The target is a bacterial DUF1488 domain-containing protein.

Target sequence: MDAELSGEFSVCQFFEDGSYEYVRRFVGAEEAVRAARHYTSNVAAKTGIVRRVIIVDGGDFTNFEWRYGQGVTYPVEARGRQ

Starting antibody Fv, with each chain numbered sequentially: VH: QVQLQESGPGLVKPSETLSLTCTVSGFSVSSNILHWVRQAPGKGLEWLGVISFLELTVYNTPFTSRLTISVDTSKNQFSLKLSSVTAADTAVYYCARQYQSALSHWGQGTLVTVSS VL: EIVLTQSPDFQSVTPKEKVTITCRASQSVSKYLHWYQQKPDQSPKLLIKHASQLASGIPSRFSGSGSGTDFTLTINSLEAEDAATYYCQQARRYLFTFGQGTKLEIK

Predicted complex (target, then binder):
Amino acid sequence: MDAELSGEFSVCQFFEDGSYEYVRRFVGAEEAVRAARHYTSNVAAKTGIVRRVIIVDGGDFTNFEWRYGQGVTYPVEARGRQ
Amino acid sequence: QVQLQESGPGLVKPSETLSLTCTVSGFSVSSNILHWVRQAPGKGLEWLGVISFLELTVYNTPFTSRLTISVDTSKNQFSLKLSSVTAADTAVYYCARQYQSALSHWGQGTLVTVSS
Amino acid sequence: EIVLTQSPDFQSVTPKEKVTITCRASQSVSKYLHWYQQKPDQSPKLLIKHASQLASGIPSRFSGSGSGTDFTLTINSLEAEDAATYYCQQARRYLFTFGQGTKLEIK
């Protein structure tokens, strides 16, 4: 596989004080989704200690965003029923 | 070696549903963000929609009521269904893979003609 | 919706000459502007991503510049095989949009 097919996604969580940490770096979409599901639904996310979780690609473009109190905020307009 | 290939009927009657499948190899549909784009004969490229993380879909505004994009992980395929088609839906349909927000790999395209 | 307007719509050019194609966005897209080449009867091919980054396997005679709303694709020393239609595409956010295209023909 060439470099364009390797894991390009990183998952970052942001805390209420503005600090952040990467919980995954340069993984595939399946692992990024597993991490995002966990880090948006754990105790820290439910209590607001974690305020934002994103999935970013290798070009620093945000492909997914969740915010405390709002849920998934990107992509907007998802028809994610069913 | 990354490959995408569209397949489906080349002729669809008006008011019916256009249904296409993109078969991919060299990567997993579950590990990637995947798009459909079309091009009417002699016209420019028109973005139809994307299936992203968590199977979240985003559709271009004119298609929100008629378009469904879905994935079949077991067959390593994703698909497009466009309902209530008219002659305006005649186009070459492409599937494409996203890398760093660009459409880095495209299928060969398949012409679908909507004709009574 | 972010509208992309390309200029010119059509240009007839001589091999070895420098060609410049512009793309103007209706609102800022930062660096999230990509360029594609489509030869007759072929699928589009990514040329440049993020305004200026050459895609894998693309010859160095292609270059891109710009940020915000005004972007340029340059072909330095045009070759006959560069006869094609060129599209810009914004990816600042979904919904993705394409410019109307610029067709280059060889004299």

All structures and effects on binding described here were predicted by computation rather than measured.

## Variant 1

Heavy Tyr99 to Arg and light Tyr32 to Val were examined together. The heavy tyrosine had rested against target Glu4 and Glu8, while the light one grazed target Gly59, Asp60 and Phe61. Predicted binding was greatly diminished. The antibody could not be placed reliably, so no contacts explained why arginine, seemingly a good partner for glutamates, fared poorly in this pair.

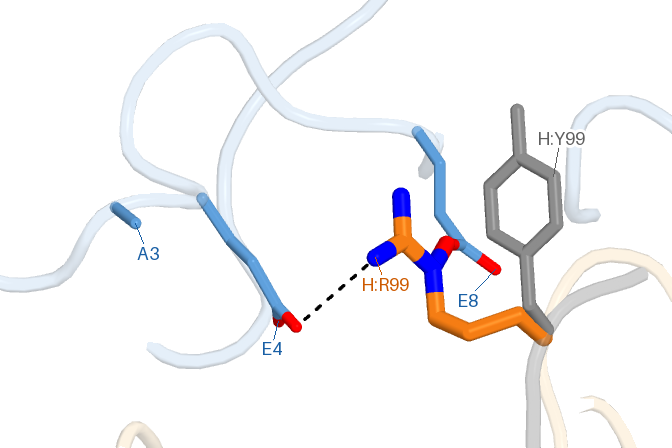
Heavy Tyr99 to Arg, with the old side chain gray, the new one orange and target Ala3, Glu4 and Glu8 blue. In every panel, a dashed line is a polar contact in that particular model; the text follows the consensus of the predictions, so the two can differ.

## Variant 2

The substitutions were heavy Gln100 to Leu and light Arg92 to Gly. The glutamine had packed against target Gly58 and Gly59, its backbone hydrogen-bonded to target Glu8; the arginine had only brushed target Phe61. Introduced into this binder, the pair was a large setback for predicted binding. No dependable binding arrangement emerged, leaving the cause unresolved.

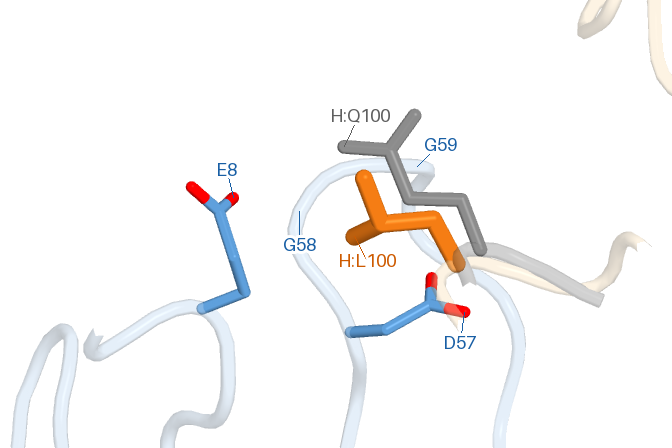
Heavy Gln100 to Leu beside target Glu8, Asp57, Gly58 and Gly59.

## Variant 3

Consider heavy Tyr99 to Asn with light Arg93 to Phe. The tyrosine had lain against target Glu4 and Glu8, and the arginine had scarcely reached target Phe61 and Tyr74. Relative to the running best, computed affinity was lowered. The asparagine hydrogen-bonded to target Glu8, but the phenylalanine found no stable partner. Heavy Gln100 and light Tyr94 lost their backbone hydrogen bonds to the target, which may have outweighed the new bond.

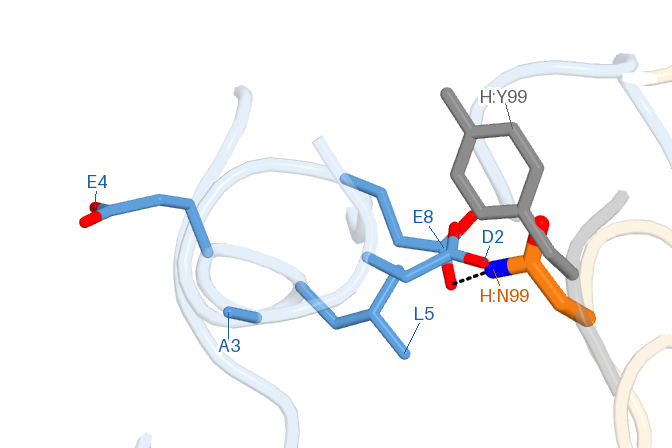
Heavy Tyr99 to Asn near target Glu4, Leu5 and Glu8.

## Variant 4

Heavy Tyr59 to Lys and heavy Tyr99 to Arg removed rings that had met target Arg79 and target Glu4 and Glu8, respectively. This variant was predicted to bind less strongly. Its placement on the target was uncertain, as in variant 1. The shared heavy Arg99 was therefore suspect, although it was never tested alone.

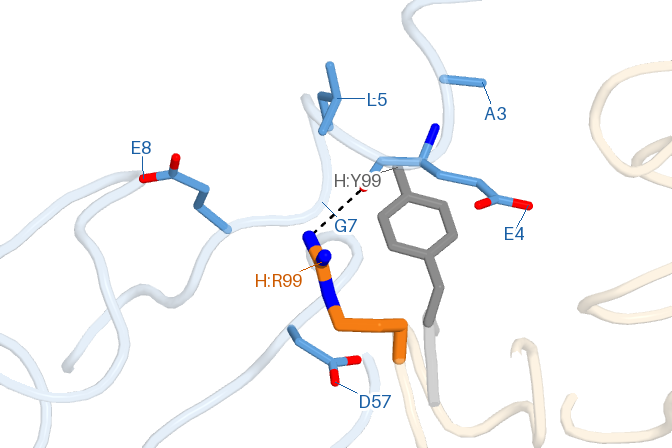
Heavy Tyr99 to Arg with target Glu4, Glu8 and Asp57.

## Variant 5

Heavy Thr57 to Ile accompanied heavy Gln98 to Leu. Both old residues had made marginal contacts, the threonine with target Glu77, Ala78 and Arg79, the glutamine with target Glu8 and Asn63. The variant lost predicted affinity. The isoleucine formed a backbone-to-backbone hydrogen bond with target Arg79, and the leucine remained peripheral. These contacts did not explain the loss.

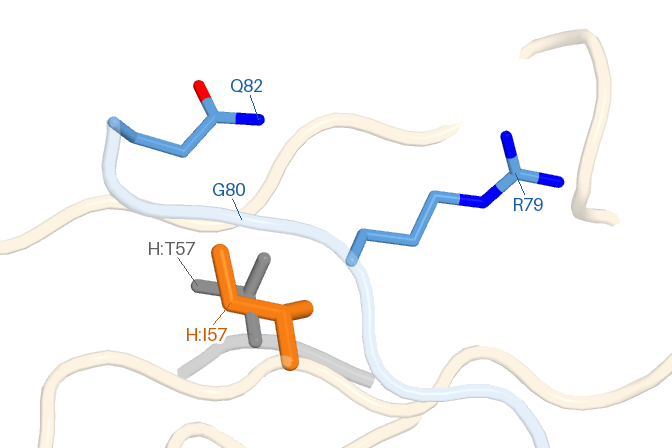
Heavy Thr57 to Ile near target Arg79, Gly80 and Gln82.

## Variant 6

Here heavy Leu54 to Phe and light Tyr32 to Arg were examined. The leucine had packed against target Val33, Arg37 and Phe64, while the tyrosine skimmed the target loop from Gly59 to Phe61. Predicted binding was enhanced, and both substitutions entered the running best.

The phenylalanine kept the leucine's partners, perhaps filling the space between target helix and strand more fully. The arginine hydrogen-bonded to the backbone of target Asp60. Either change could have supplied the gain.

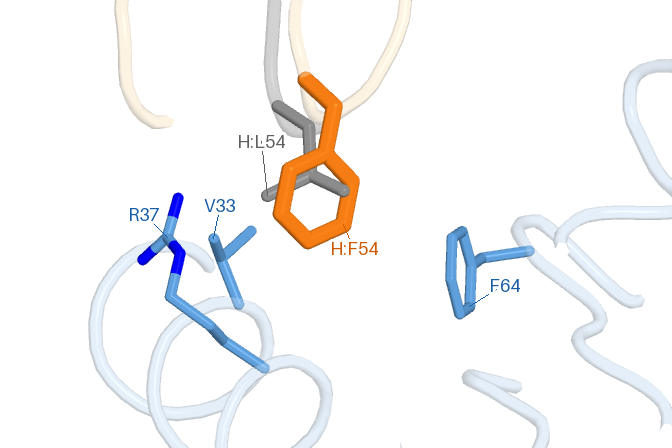
Heavy Leu54 to Phe among target Val33, Arg37 and Phe64.

## Variant 7

Heavy Phe53 to Tyr was paired with heavy Arg97 to Lys. The phenylalanine had occupied a mostly hydrophobic patch of target Phe9, Ala29, Val33, Ile55 and Asn63; the arginine had leaned on target Leu5. Together they were a large setback for modelled binding.

The tyrosine hydrogen-bonded to target Asn63 and reached target Phe64, but left target Phe9 and Ala29, suggesting that its hydroxyl displaced the ring. The lysine only grazed target Glu4.

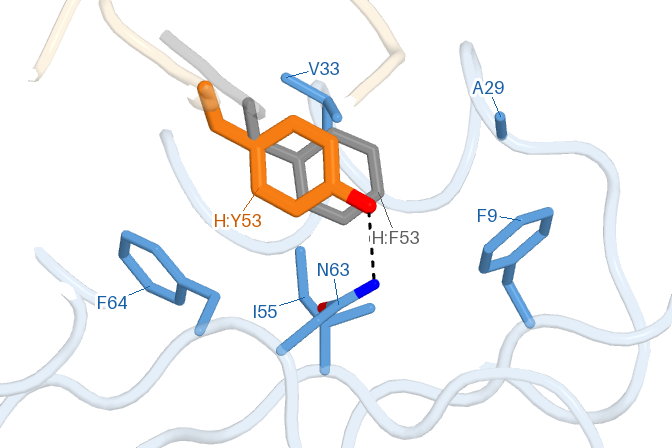
Heavy Phe53 to Tyr among target Phe9, Ala29, Val33, Ile55, Asn63 and Phe64.

## Variant 8

Consider heavy Phe53 to Tyr again, in the same hydrophobic patch, now with heavy Arg97 to Phe at the contact with target Leu5. Relative to the running best, predicted affinity was sharply lowered. Heavy Phe97 preserved that contact, but the tyrosine again left target Phe9 and Ala29. Two similar results pointed toward the added hydroxyl, though both variants also lacked heavy Arg97.

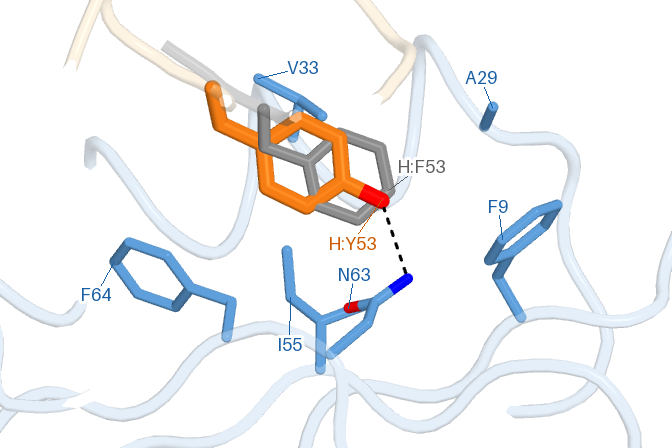
Heavy Phe53 to Tyr with target Phe9, Ala29, Val33 and Asn63.

## Variant 9

Heavy Ser31 to Asn came with light Arg32 to Trp. The serine had hardly touched target Ala29 and Glu30, and the arginine had bonded to the backbone of target Asp60. The variant was predicted to bind more strongly and became the running best, carrying both substitutions forward.

The asparagine packed against target Gly28 and hydrogen-bonded to the backbone of target Ala29 and Glu30. The tryptophan covered target Gly59, Asp60 and Phe61. An amide plausibly suited the exposed backbone at the start of a helix, and a broad ring the glycine-containing loop, but their contributions were not separated.

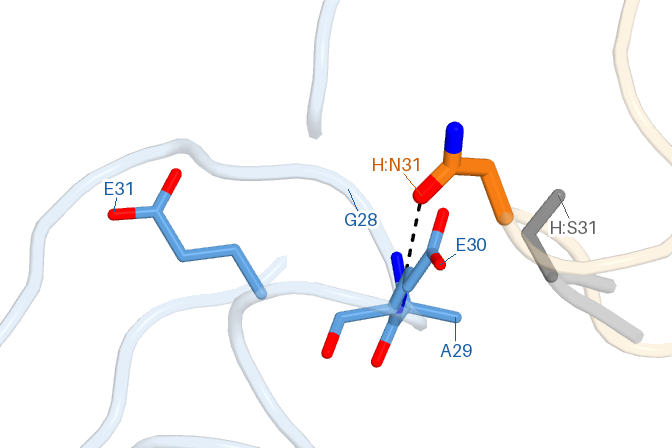
Heavy Ser31 to Asn beside target Gly28, Ala29, Glu30 and Glu31.

## Variant 10

Next came heavy Ser52 to Glu and heavy Tyr99 to Val. The serine had brushed target Asn63, while the tyrosine rested on target Glu4 and Glu8. The variant roughly kept its predicted affinity and was not retained. The antibody shifted, with the glutamate hydrogen-bonding to target Asn63 and meeting target Pro75, and the valine only just reaching target Glu8. Gains and losses may have cancelled.

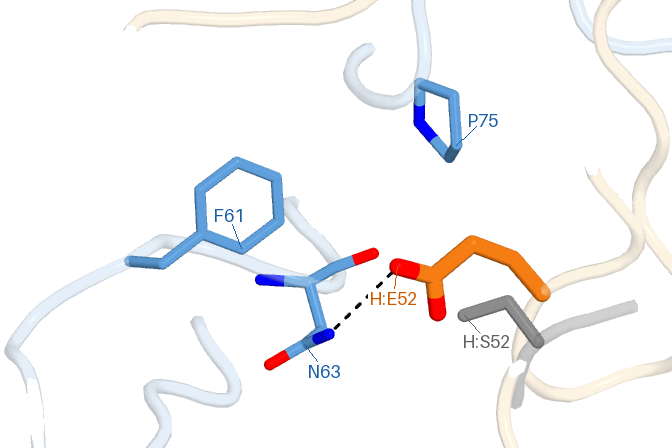
Heavy Ser52 to Glu near target Phe61, Asn63 and Pro75.

## Variant 11

Light Trp32 to Tyr and light Tyr94 to Pro were examined next. The tryptophan had covered target Gly59 through Phe61, and the tyrosine target Tyr74 and Pro75. Computed binding was greatly diminished. Light Tyr32 merely skimmed target Gly59 and Asp60, while the proline held only target Tyr74. Reduced packing at both sites was a likely cause, and proline may also have distorted its own loop.

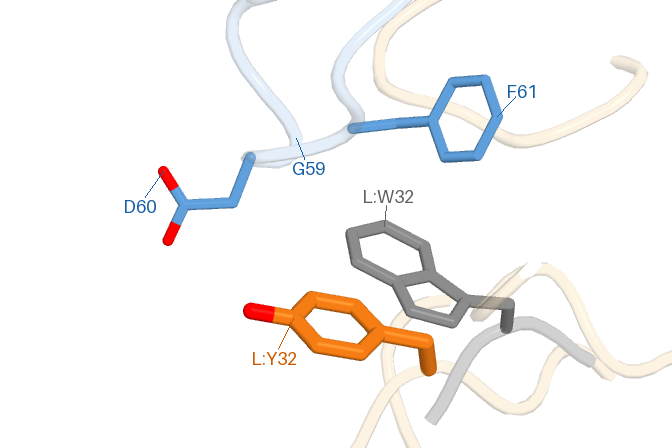
Light Trp32 to Tyr beside target Gly59, Asp60 and Phe61.

## Variant 12

Heavy Asn31 to Ser, a reversion, was combined with heavy Gln100 to Tyr. The asparagine had engaged target Gly28 through Glu30, and the glutamine target Glu8, Gly58 and Gly59. In this binder, the pair was a setback for predicted binding. The serine made only faint contact with target Ala29, and the tyrosine kept the backbone bond to target Glu8 but left target Gly59. Either loss may have contributed.

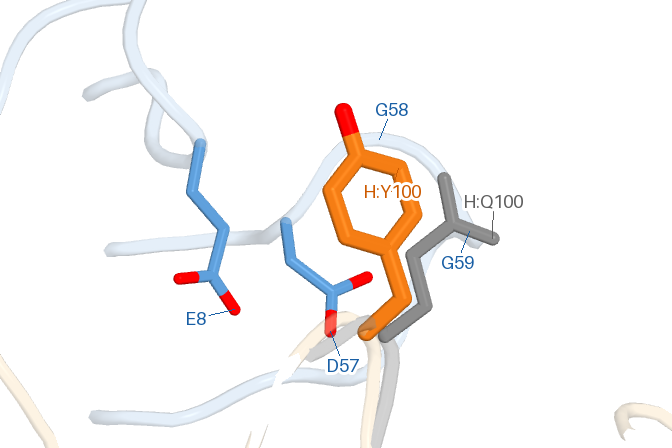
Heavy Gln100 to Tyr near target Glu8, Asp57, Gly58 and Gly59.

## Variant 13

Consider heavy Ser30 to Arg with heavy Phe53 to Thr. The serine had hydrogen-bonded to target Glu30, and the phenylalanine had filled the patch around target Phe9, Val33 and Ile55. Predicted affinity fell far below that of the running best. The arginine formed a salt bridge with target Glu30, but the threonine reached only target Val33. The new charge pair probably could not compensate for so much lost hydrophobic packing.

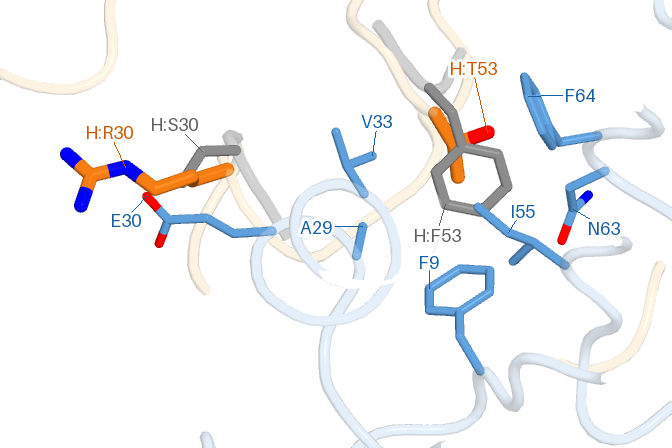
Heavy Phe53 to Thr and heavy Ser30 to Arg with target Phe9, Glu30, Val33 and Ile55.

## Variant 14

Heavy Phe54 to Met accompanied heavy Tyr99 to His. The phenylalanine had contacted target Val33, Ala36, Arg37 and Phe64, and the tyrosine target Glu4 and Glu8. The variant was expected to bind about as strongly, and the running best stood. Methionine kept all the ring's partners except target Ala36, while histidine hydrogen-bonded to target Glu8. A long nonpolar chain and a polar ring appeared to be adequate replacements.

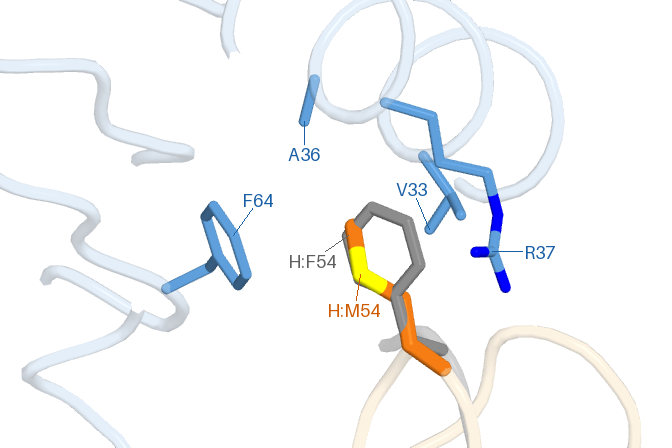
Heavy Phe54 to Met among target Val33, Ala36, Arg37 and Phe64.

## Variant 15

Heavy Phe54 to Val and light Trp32 to Met replaced the rings lying against target Val33, Ala36, Arg37 and Phe64 and against target Gly59 through Phe61, respectively. The variant lost modelled affinity. The valine left its site and only grazed target Gln82, while the methionine retained just target Phe61. Both side chains were probably too small to cover the former surfaces.

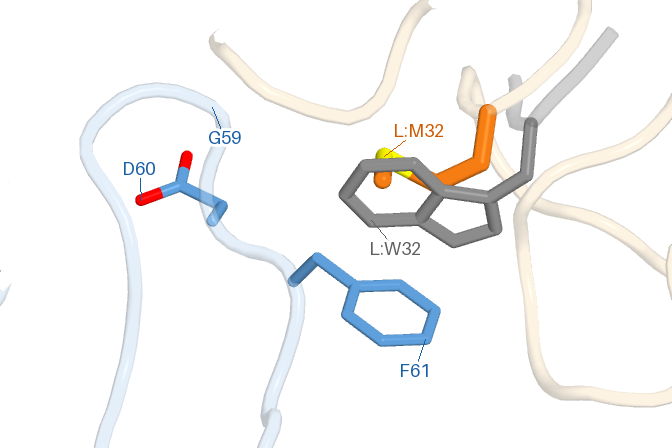
Light Trp32 to Met beside target Gly59, Asp60 and Phe61.

## Variant 16

Here heavy Tyr59 to Lys and heavy Tyr99 to Leu were examined. The first tyrosine had brushed target Ala78; the second had packed against target Glu4 and Glu8. Predicted binding was diminished. The lysine scarcely met target Ala78 and Arg81, and the leucine scarcely met target Glu8. Heavy Arg97 also lost its bond to the backbone of target Glu4, suggesting a looser hold on this acidic segment.

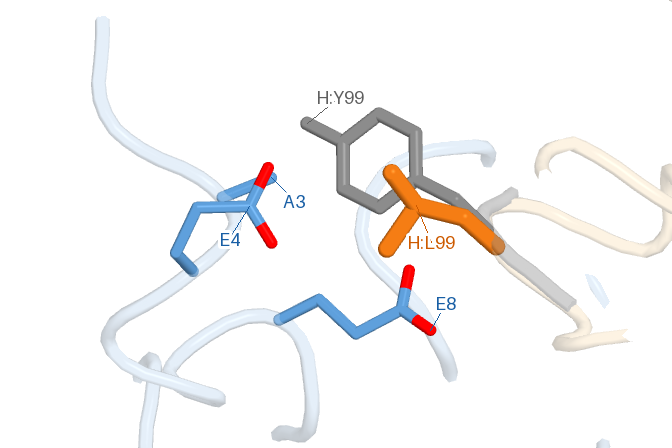
Heavy Tyr99 to Leu near target Ala3, Glu4 and Glu8.

## Variant 17

Heavy Leu56 to Ile was paired with light Tyr94 to Leu. The leucine had rested on target Pro75 and Glu77, and the tyrosine on target Tyr74 and Pro75. Introduced together, they improved predicted binding and joined the running best.

Both new residues kept the same partners. Heavy Gln100 gained contact with target Asp57, while heavy Ser30 and Asn31 lost some interactions. The aliphatic side chains may have fitted better around target Pro75, but the contacts alone did not explain the gain.

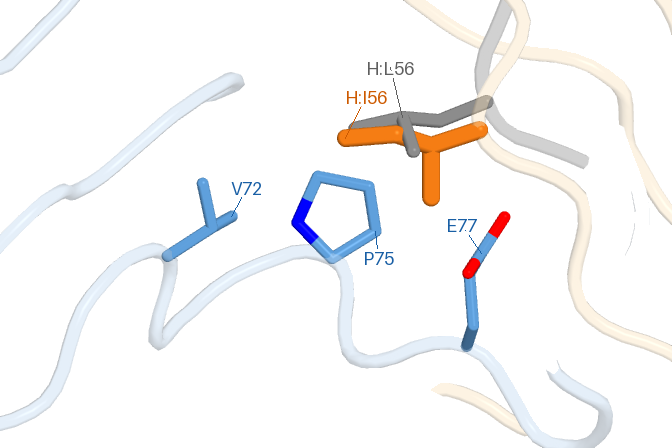
Heavy Leu56 to Ile near target Val72, Pro75 and Glu77.

## The overall best design

Variant 17 was the overall best, with predicted binding far better than at the start. It carried heavy Ser31 to Asn, Leu54 to Phe and Leu56 to Ile, together with light Tyr32 to Trp and Tyr94 to Leu.

Final sequence: VH: QVQLQESGPGLVKPSETLSLTCTVSGFSVSNNILHWVRQAPGKGLEWLGVISFFEITVYNTPFTSRLTISVDTSKNQFSLKLSSVTAADTAVYYCARQYQSALSHWGQGTLVTVSS VL: EIVLTQSPDFQSVTPKEKVTITCRASQSVSKWLHWYQQKPDQSPKLLIKHASQLASGIPSRFSGSGSGTDFTLTINSLEAEDAATYYCQQARRLLFTFGQGTKLEIK

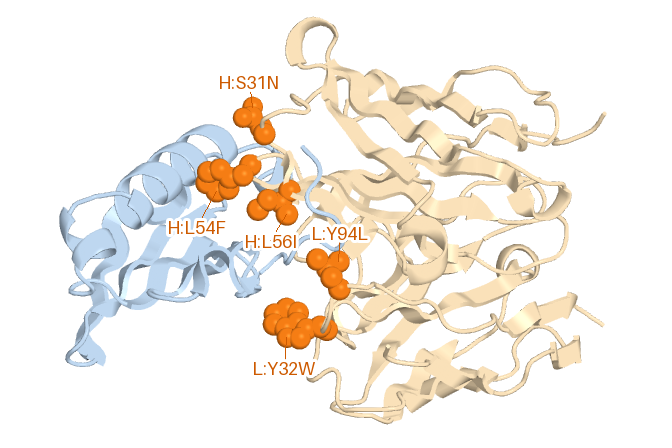
The final complex, with the target pale blue, the binder pale orange and side chains that differ from the start as orange spheres.

Because substitutions came in pairs, the preferences at single positions remained inferences. The predictions favored large hydrophobic side chains between the target's helix and strands: heavy Phe53 against target Phe9, Val33 and Ile55, and heavy Phe54, or possibly Met, against target Val33, Arg37 and Phe64. They also favored the broad ring of light Trp32 over target Asp60 and Phe61, the amide of heavy Asn31 beside target Ala29, and aliphatic heavy Ile56 and light Leu94 around target Pro75.

Along the target's acidic stretches, they favored keeping heavy Arg97, which ended in a salt bridge with target Glu4, heavy Tyr99 against target Glu4 and Glu8, and heavy Gln100 against target Asp57 and Gly59. At heavy position 99, His and Val were tolerated in their pairings, whereas Arg, Asn and Leu accompanied predicted losses. The predictions also argued against Tyr or Thr at heavy 53, a side chain as short as Val at heavy 54, smaller replacements for light Trp32, and Pro at light 94. Trading broad packing for a new hydrogen bond or salt bridge brought no predicted gain.